# Fitting a Minibinder to a TauD/TfdA-like Domain

The surface this binder covers on its target, a TauD/TfdA-like domain-containing protein, includes a glycine-rich loop with charged residues at its edge, an exposed helix, and strands bearing aromatic side chains. The binder, a 92-residue helical miniprotein, meets it with helix 2, helix 3 and the loop between them. All structures and outcomes here come from computation, not measurement.

Target sequence: MNIEELPGVGAEITGVDLRRLTEHEFENIRTAYAEHGVIFFRDQELTERDHIRFAERWAPINVNRFFAAHPEHPQIAMVVKEKDQRDNIGGGWHTDHSYDVEPAMGSILVARDLPETGGDTFFASMCRAYDALDEDMKTRLKDMRAVHSAHHIFGTGRETYYNTTDAGGNRIGNAAAADVLEDVTHPIVITHPLSGKKALYVNPAFTTGIVGMAQEESKELLSTLYAHAMQQEFAHRFKWQPGSVAFWDNRATWHWALNDYHGQRRVMHRITLEGCALH

Starting binder: SEEVKKASEKFIEEILNDEDFFYYLKKGDPPPLVSPFFVGDDEDDFKNAIKFFLKMYASLFFMKSDDVEISSEELEELVEELFEKILEKLAE

Computed backbone of the complex, before any changes:
Amino acid sequence: MNIEELPGVGAEITGVDLRRLTEHEFENIRTAYAEHGVIFFRDQELTERDHIRFAERWAPINVNRFFAAHPEHPQIAMVVKEKDQRDNIGGGWHTDHSYDVEPAMGSILVARDLPETGGDTFFASMCRAYDALDEDMKTRLKDMRAVHSAHHIFGTGRETYYNTTDAGGNRIGNAAAADVLEDVTHPIVITHPLSGKKALYVNPAFTTGIVGMAQEESKELLSTLYAHAMQQEFAHRFKWQPGSVAFWDNRATWHWALNDYHGQRRVMHRITLEGCALH
Amino acid sequence: SEEVKKASEKFIEEILNDEDFFYYLKKGDPPPLVSPFFVGDDEDDFKNAIKFFLKMYASLFFMKSDDVEISSEELEELVEELFEKILEKLAE
């Protein structure tokens, strides 16, 4: 087994078969995940059941409330773009599940059908983004909390993201689940539960304000943090190949699925893992 | 720098020729996955939202161009220049 740290964020892990890990190999993979925030594998031949079995070693599976599930395996969310669809799922900097009281830990994504070109995923380190902040900004953020919501993305309202794009439709299985969610708050700076590192926990998709701060001031501060966090030095471009697997940590990273393969089909299988409360 | 200027000109050309980008703008459909907190109802909020999305796309473009680093000040200037060119193209 070899673990290679990548520029920006993440590590590539080679010389393993995820269907047949030794206990020593698994513990090294756990350590790499906690250290690097996203881990990548190549040349994996995982069935749906192999994908589920690997996922179950980490945490209980979080069955996604919003996305359509695999017809035979409800643990697997289908991330699909058909040839005639214009919009994809995940096309912008975000992290998943920040709108939950206990945000999901992360997701394991397996490539099933790839376009010939395009469809890369970018990841950015929120740990490195935090570390690179000025000390004055770190002090300012220390005790702040942000508000997170799912209503504008997944809900049934006419103005919600998935109702105003062709990214919804057959891809969203239960939009109404978002309508009943209460907004949640989390610290803007969290201590990562696995690594102990500080991470910047806001994102452009689901963060809607800062607790106790006026709307215009919130917009200004969040815009400053986002411009900082999207810098090149924190990011890594992952190029998908057949047999590729990506496993990212929602508390440690943002990601962006590129939408640059119009007319081509892309199918990914996603399993999401339960998390914990963040501090 | 001269490298940033050349890459910026290429980015401007890519956006101005991106029919999907203009399809969104002309329809008034929502931008890429972003909280509506940053997209308000008045004209100034809409302009600021477009500039924010241009920053996201520019950042992505420079990440794809491994050899060129753009400063925050250069990025702001690029976004302002591109925004004006977008307005000109929409007026055509």

Each variant is built on, and compared with, the best design so far, called the template. Residues belong to the binder unless marked as the target's.

## Helix 2 and the connecting loop

The first variant is Tyr24Gln+Val34Leu+Val68Ala. Tyr24 hydrogen-bonds to target Asp87, Val34 grazes target Pro204, and the Val68 backbone bonds to target Gln232. These edits yield a looser predicted binder. Gln24 keeps its bond, but Ser35 loses its bonds to the backbone of target Pro204 and Thr207, so the neighboring Leu34 may displace the loop.

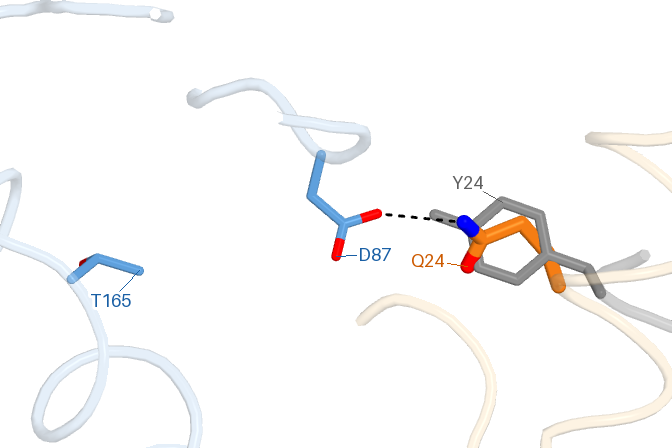
Tyr24Gln beside target Asp87 and Thr165, with the old side chain gray, the new one orange and target residues blue. In every panel, a dashed line is a polar contact in that particular model; the text follows the consensus of the predictions, so the two can differ.

Phe37Leu+Val68Leu revisits position 68 and replaces a ring lying across target Thr208, Gly209 and the helix from Gln215 to Leu222. Predicted binding is about the same, and the template stays. Leu37 reaches only target Gln215 and Lys219, while Leu68 keeps the backbone bond. The ring's broad coverage appears dispensable.

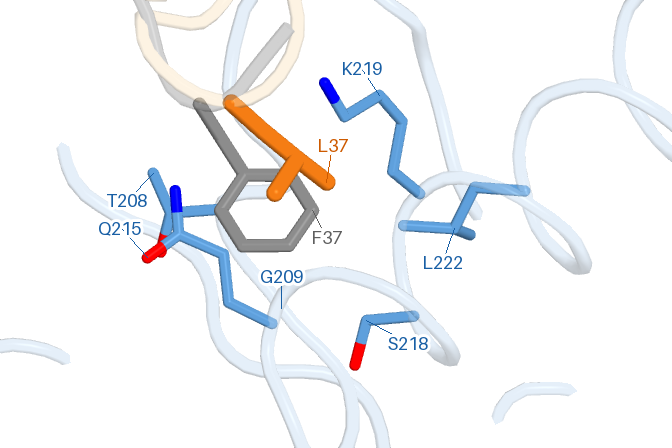
Phe37Leu near target Thr208, Gln215, Lys219 and Leu222.

The binder is next altered by Phe37Ile+Lys55Gln+Lys64Leu+Leu87Glu. Besides that ring, this replaces Lys55, which brushes target Met230; Lys64, which rests on target Phe122 and Arg237; and Leu87, which has no lasting contact. The modelled grip tightens, and this becomes the template. Ile37 fits against target Thr208, Ser218 and Lys219, Gln55 meets target Met230, and Leu64 adds target Leu258. Leucine plausibly suits that largely nonpolar patch better than lysine, though no edit is isolated.

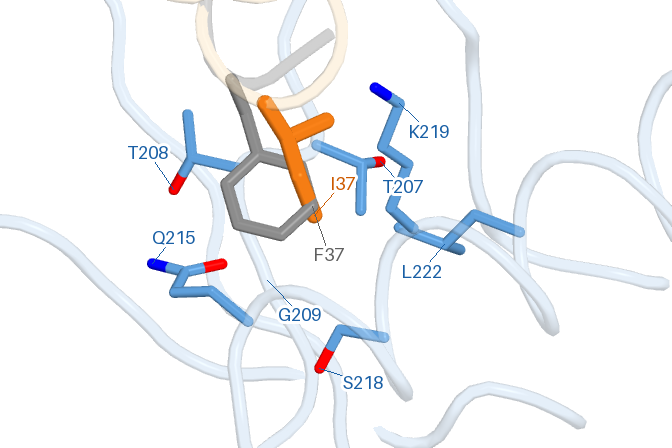
Phe37Ile near target Thr208, Ser218 and Lys219.

## Helix 3 and the aromatic patch

In Asn48Tyr+Met63Leu, Asn48 starts without a steady partner, while Met63 lies against target Phe122, Gln232 and Ala235. The pair weakens predicted binding. Leu63 keeps those neighbors and Tyr48 hydrogen-bonds to target Ser223, while packing elsewhere is both gained and lost. The contacts offer no clear explanation.

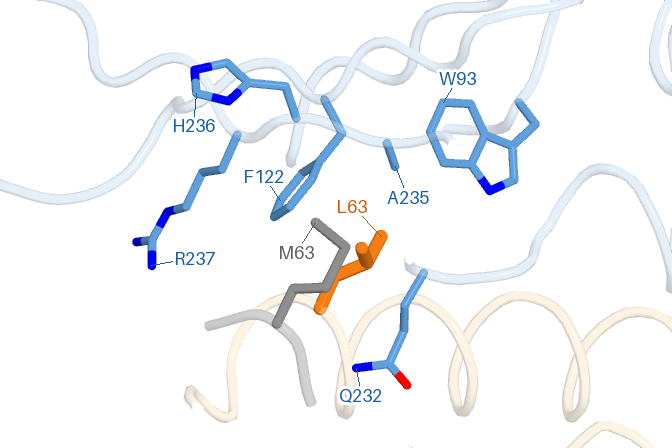
Met63Leu among target Trp93, Phe122, Gln232 and Ala235.

Asp29Glu+Leu60Met changes an aspartate skimming target Thr164 and Thr165 and a leucine nestled among target Trp93, Phe122 and Trp256. It yields a looser binder in the model. Met60 adds target Leu258, but Glu29 has no stable contact and Phe53 leaves target Trp256. Flexible methionine may fill this site less snugly than leucine.

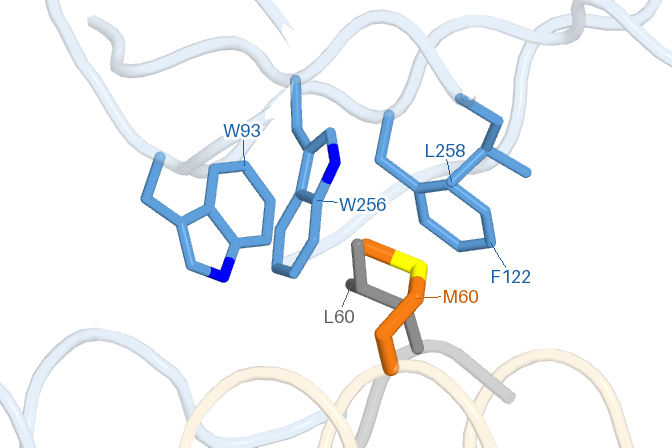
Leu60Met among target Trp93, Phe122, Trp256 and Leu258.

## The loop and its neighbors

Lys27Thr+Ser35Thr+Ile37His alters Lys27, bonded to the backbone of target Thr164; Ser35, bonded to target Pro204 and Thr207; and Ile37, against the target helix. Computed binding is weaker. Those hydrogen bonds all disappear, and His37 shifts toward target Leu222. Threonine retains a hydroxyl, but its extra methyl may crowd position 35.

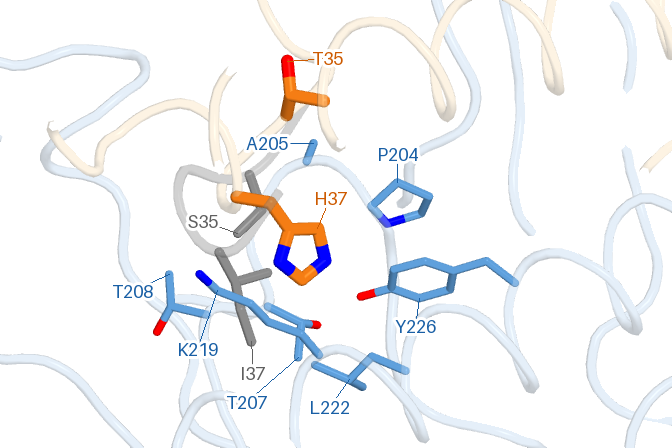
Ile37His and Ser35Thr near target Pro204, Thr207, Lys219 and Leu222.

Another variant carries Glu19Leu+Asp29Met+Leu33Phe+Leu64Ile. Glu19 and Asp29 make little or no contact, Leu64 covers its strand patch, and Leu33 sits among target Gly90 to Gly92, His94, Ile153 and Ala205. The predicted grip loosens. Met29 meets target Thr164 and Ile64 keeps its partners, but Phe33 trades target Gly91 and Gly92 for target Tyr161. A rigid ring may follow the glycine loop less closely.

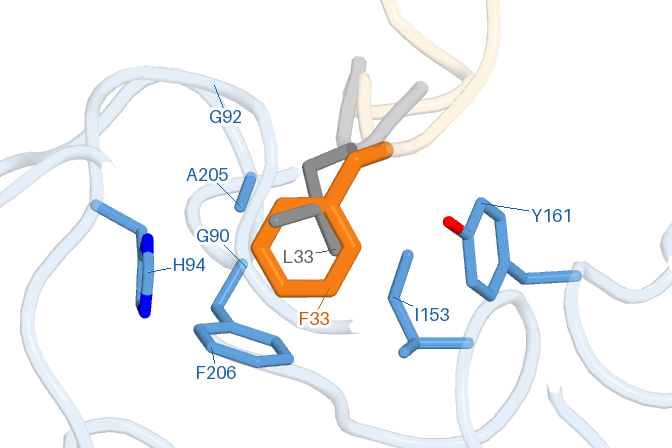
Leu33Phe near target Gly90, His94, Ile153 and Tyr161.

Leu33Phe+Ile37Val+Leu75Lys edits the same pocket, the contact with the target helix, and a leucine grazing target Met230. It weakens modelled binding. Phe33 again misses target Gly91 and Gly92, and Val37 exchanges target Ser218 for target Leu222. The repetition suggests that leucine fits position 33 better, although phenylalanine is never tested alone.

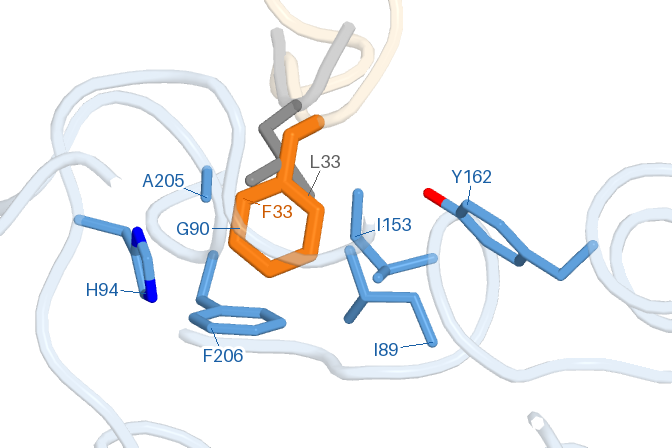
Leu33Phe near target Ile89, Gly90, His94 and Ile153.

Tyr24Arg+Ile37Met+Glu69Asn replaces a tyrosine against target Arg86 and Asp87, the isoleucine on the target helix, and a glutamate brushing target Gln232. It yields a tighter predicted binder, which becomes the template. Arg24 forms a salt bridge with target Asp87, Met37 lies on target Lys219 and Leu222, and Asn69 remains peripheral. The charge pair is a plausible contributor, but the credit cannot be divided.

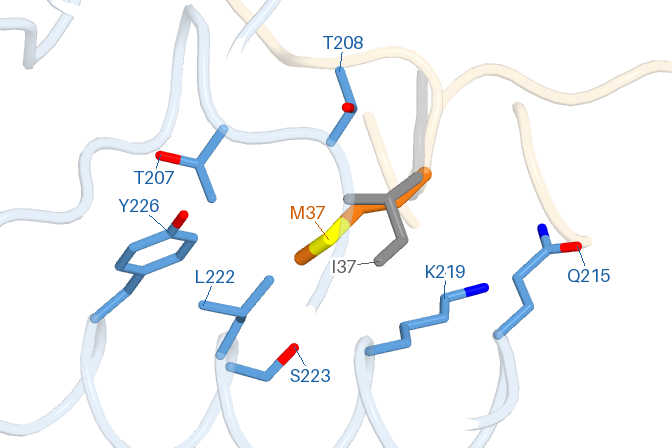
Ile37Met near target Thr208, Lys219 and Leu222.

## The edges of the interface

Asn48Tyr+Phe62Gln changes the unengaged Asn48 and a ring that only skims target Gln232. Binding is predicted to be weaker. Gln62 engages target Gln232 and Tyr48 leans on target Lys219, which loses its salt bridge with binder Asp45. The tyrosine may disturb that pairing.

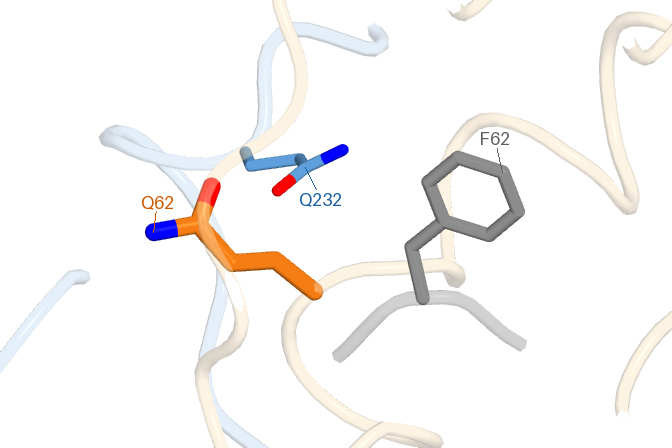
Phe62Gln beside target Gln232.

The binder is then altered by Arg24Ser+Lys27Asn+Ser35Gln+Leu64Tyr. The first three positions make polar links to target Asp87, Thr164, Pro204 and Thr207, and Leu64 covers target Phe122, Arg237 and Leu258. The computed grip loosens greatly. Tyr64 keeps its neighbors, but all those polar links vanish, and Leu33 leaves target Gly90 and His94. Losing several anchors together probably unseats the loop.

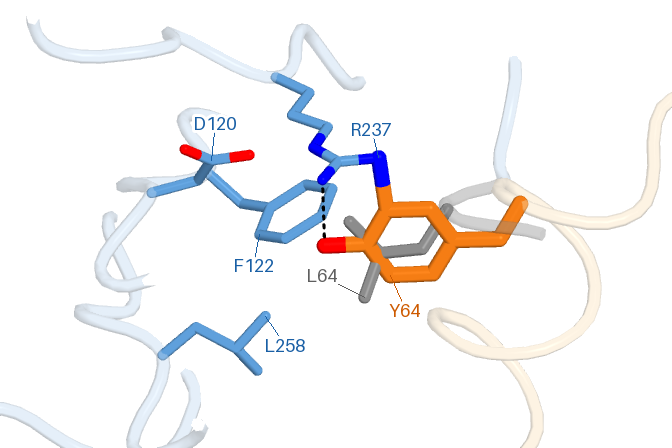
Leu64Tyr among target Asp120, Phe122, Arg237 and Leu258.

Arg24His+Met37Ile replaces the arginine paired with target Asp87 and the methionine on target Lys219 and Leu222. It strengthens predicted binding, and both edits enter the template. His24 hydrogen-bonds to target Asp87 and touches target Thr165, while Ile37 regains target Thr208 and Ser218. Closer packing at either site may outweigh the lost salt bridge.

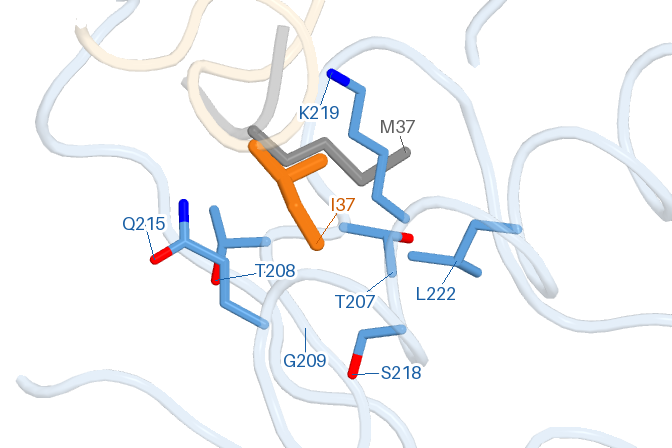
Met37Ile near target Thr208, Ser218, Lys219 and Leu222.

## Along the two helices

Asp44Lys+Leu60Ala+Met63Leu changes Asp44, which lacks a steady partner, and two side chains resting on target Phe122. The result is a looser predicted binder. Lys44 only grazes target Glu216, Ala60 loses target Trp93 as Leu63 gains it, and His24 releases target Asp87. Alanine probably leaves the aromatic patch underfilled.

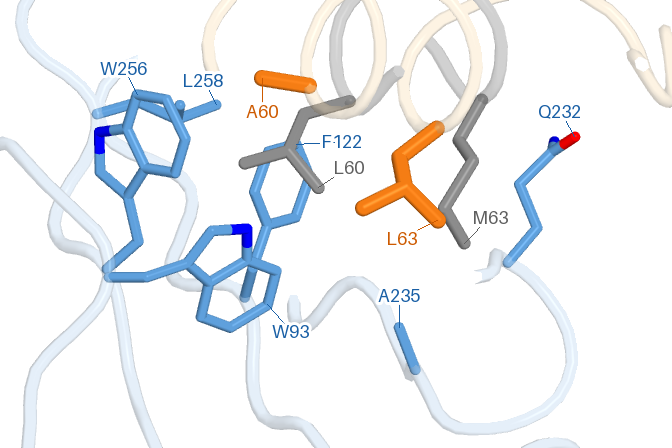
Met63Leu and Leu60Ala near target Trp93, Phe122, Gln232 and Trp256.

Asp44Lys+Asn48Tyr+Leu60Ala edits two unengaged positions and again the leucine in the aromatic patch. Modelled binding is much weaker. Ala60 again misses target Trp93, Phe53 leaves target Trp256, and Lys44 and Tyr48 scarcely reach target Glu216. The larger drop could reflect either Tyr48 or the absence of a compensating Leu63.

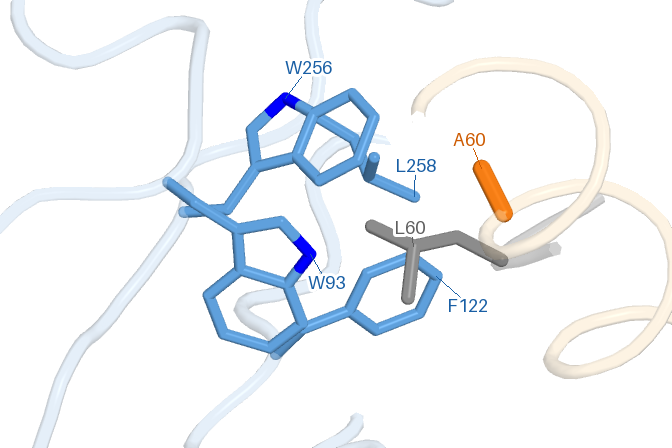
Leu60Ala among target Trp93, Phe122, Trp256 and Leu258.

In His24Tyr+Pro32Ile+Phe62Tyr+Leu64Ala, His24 starts bonded to target Asp87, Pro32 against target Tyr161, Phe62 near target Gln232, and Leu64 on its strand patch. The predicted grip loosens greatly. Tyr24 keeps the bond and Tyr62 engages target Gln232, but Ile32 moves onto target Gly91 and Gly92, where Leu33 had packed, and Ala64 loses target Phe122 and Leu258. A shifted loop and an uncovered patch may both contribute.

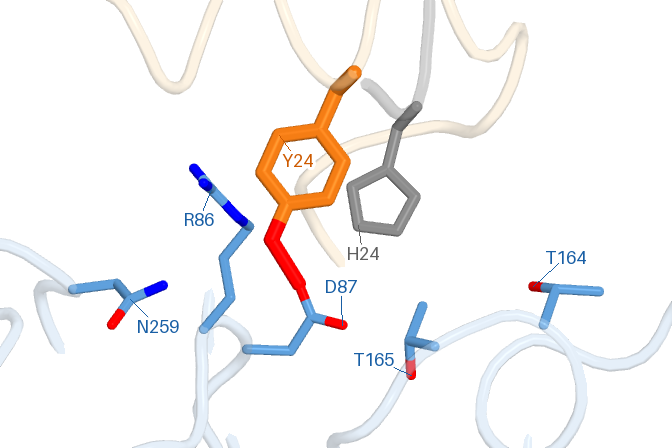
His24Tyr near target Arg86, Asp87 and Thr165.

## The whole interface

The best design is the template produced by Arg24His+Met37Ile. It differs from the start by Tyr24His+Phe37Ile+Lys55Gln+Lys64Leu+Glu69Asn+Leu87Glu and is predicted to bind far better, with a confidently modelled interface.

Final binder: SEEVKKASEKFIEEILNDEDFFYHLKKGDPPPLVSPIFVGDDEDDFKNAIKFFLQMYASLFFMLSDDVNISSEELEELVEELFEKIEEKLAE

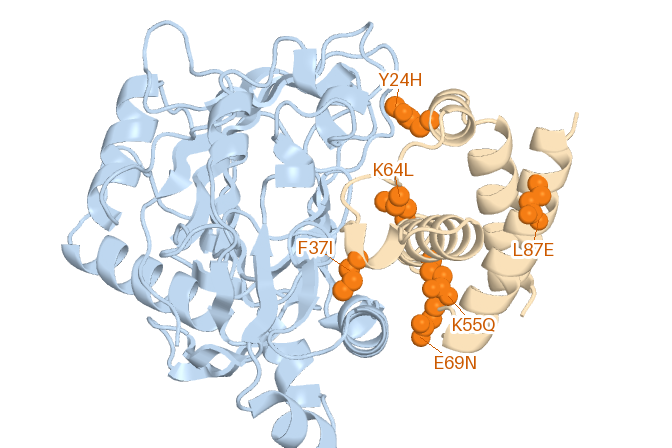
The final complex, with the target pale blue, the binder pale orange and side chains that differ from the start as orange spheres.

Because edits always come in groups, preferences at single positions are inferences. On helix 3, the predictions favor substantial nonpolar side chains: Met56, Leu60, Met63 and Leu64 cover the patch formed by target Trp93, Phe122, Trp256 and Leu258. In the loop, they favor Leu33 against the target glycines, a small Ser35 bonded to the target backbone, and a nonpolar residue at 37, preferably isoleucine. At the edges, they favor polar partners: His24 for target Asp87, Asp20 for target Arg86 and Asp45 for target Lys219.

The predictions disfavor designs with alanine at 60 or 64, an aromatic ring at 33 or 48, or a bulkier replacement for Ser35. Above all, they favor keeping the loop anchored while helix 3 covers the aromatic patch.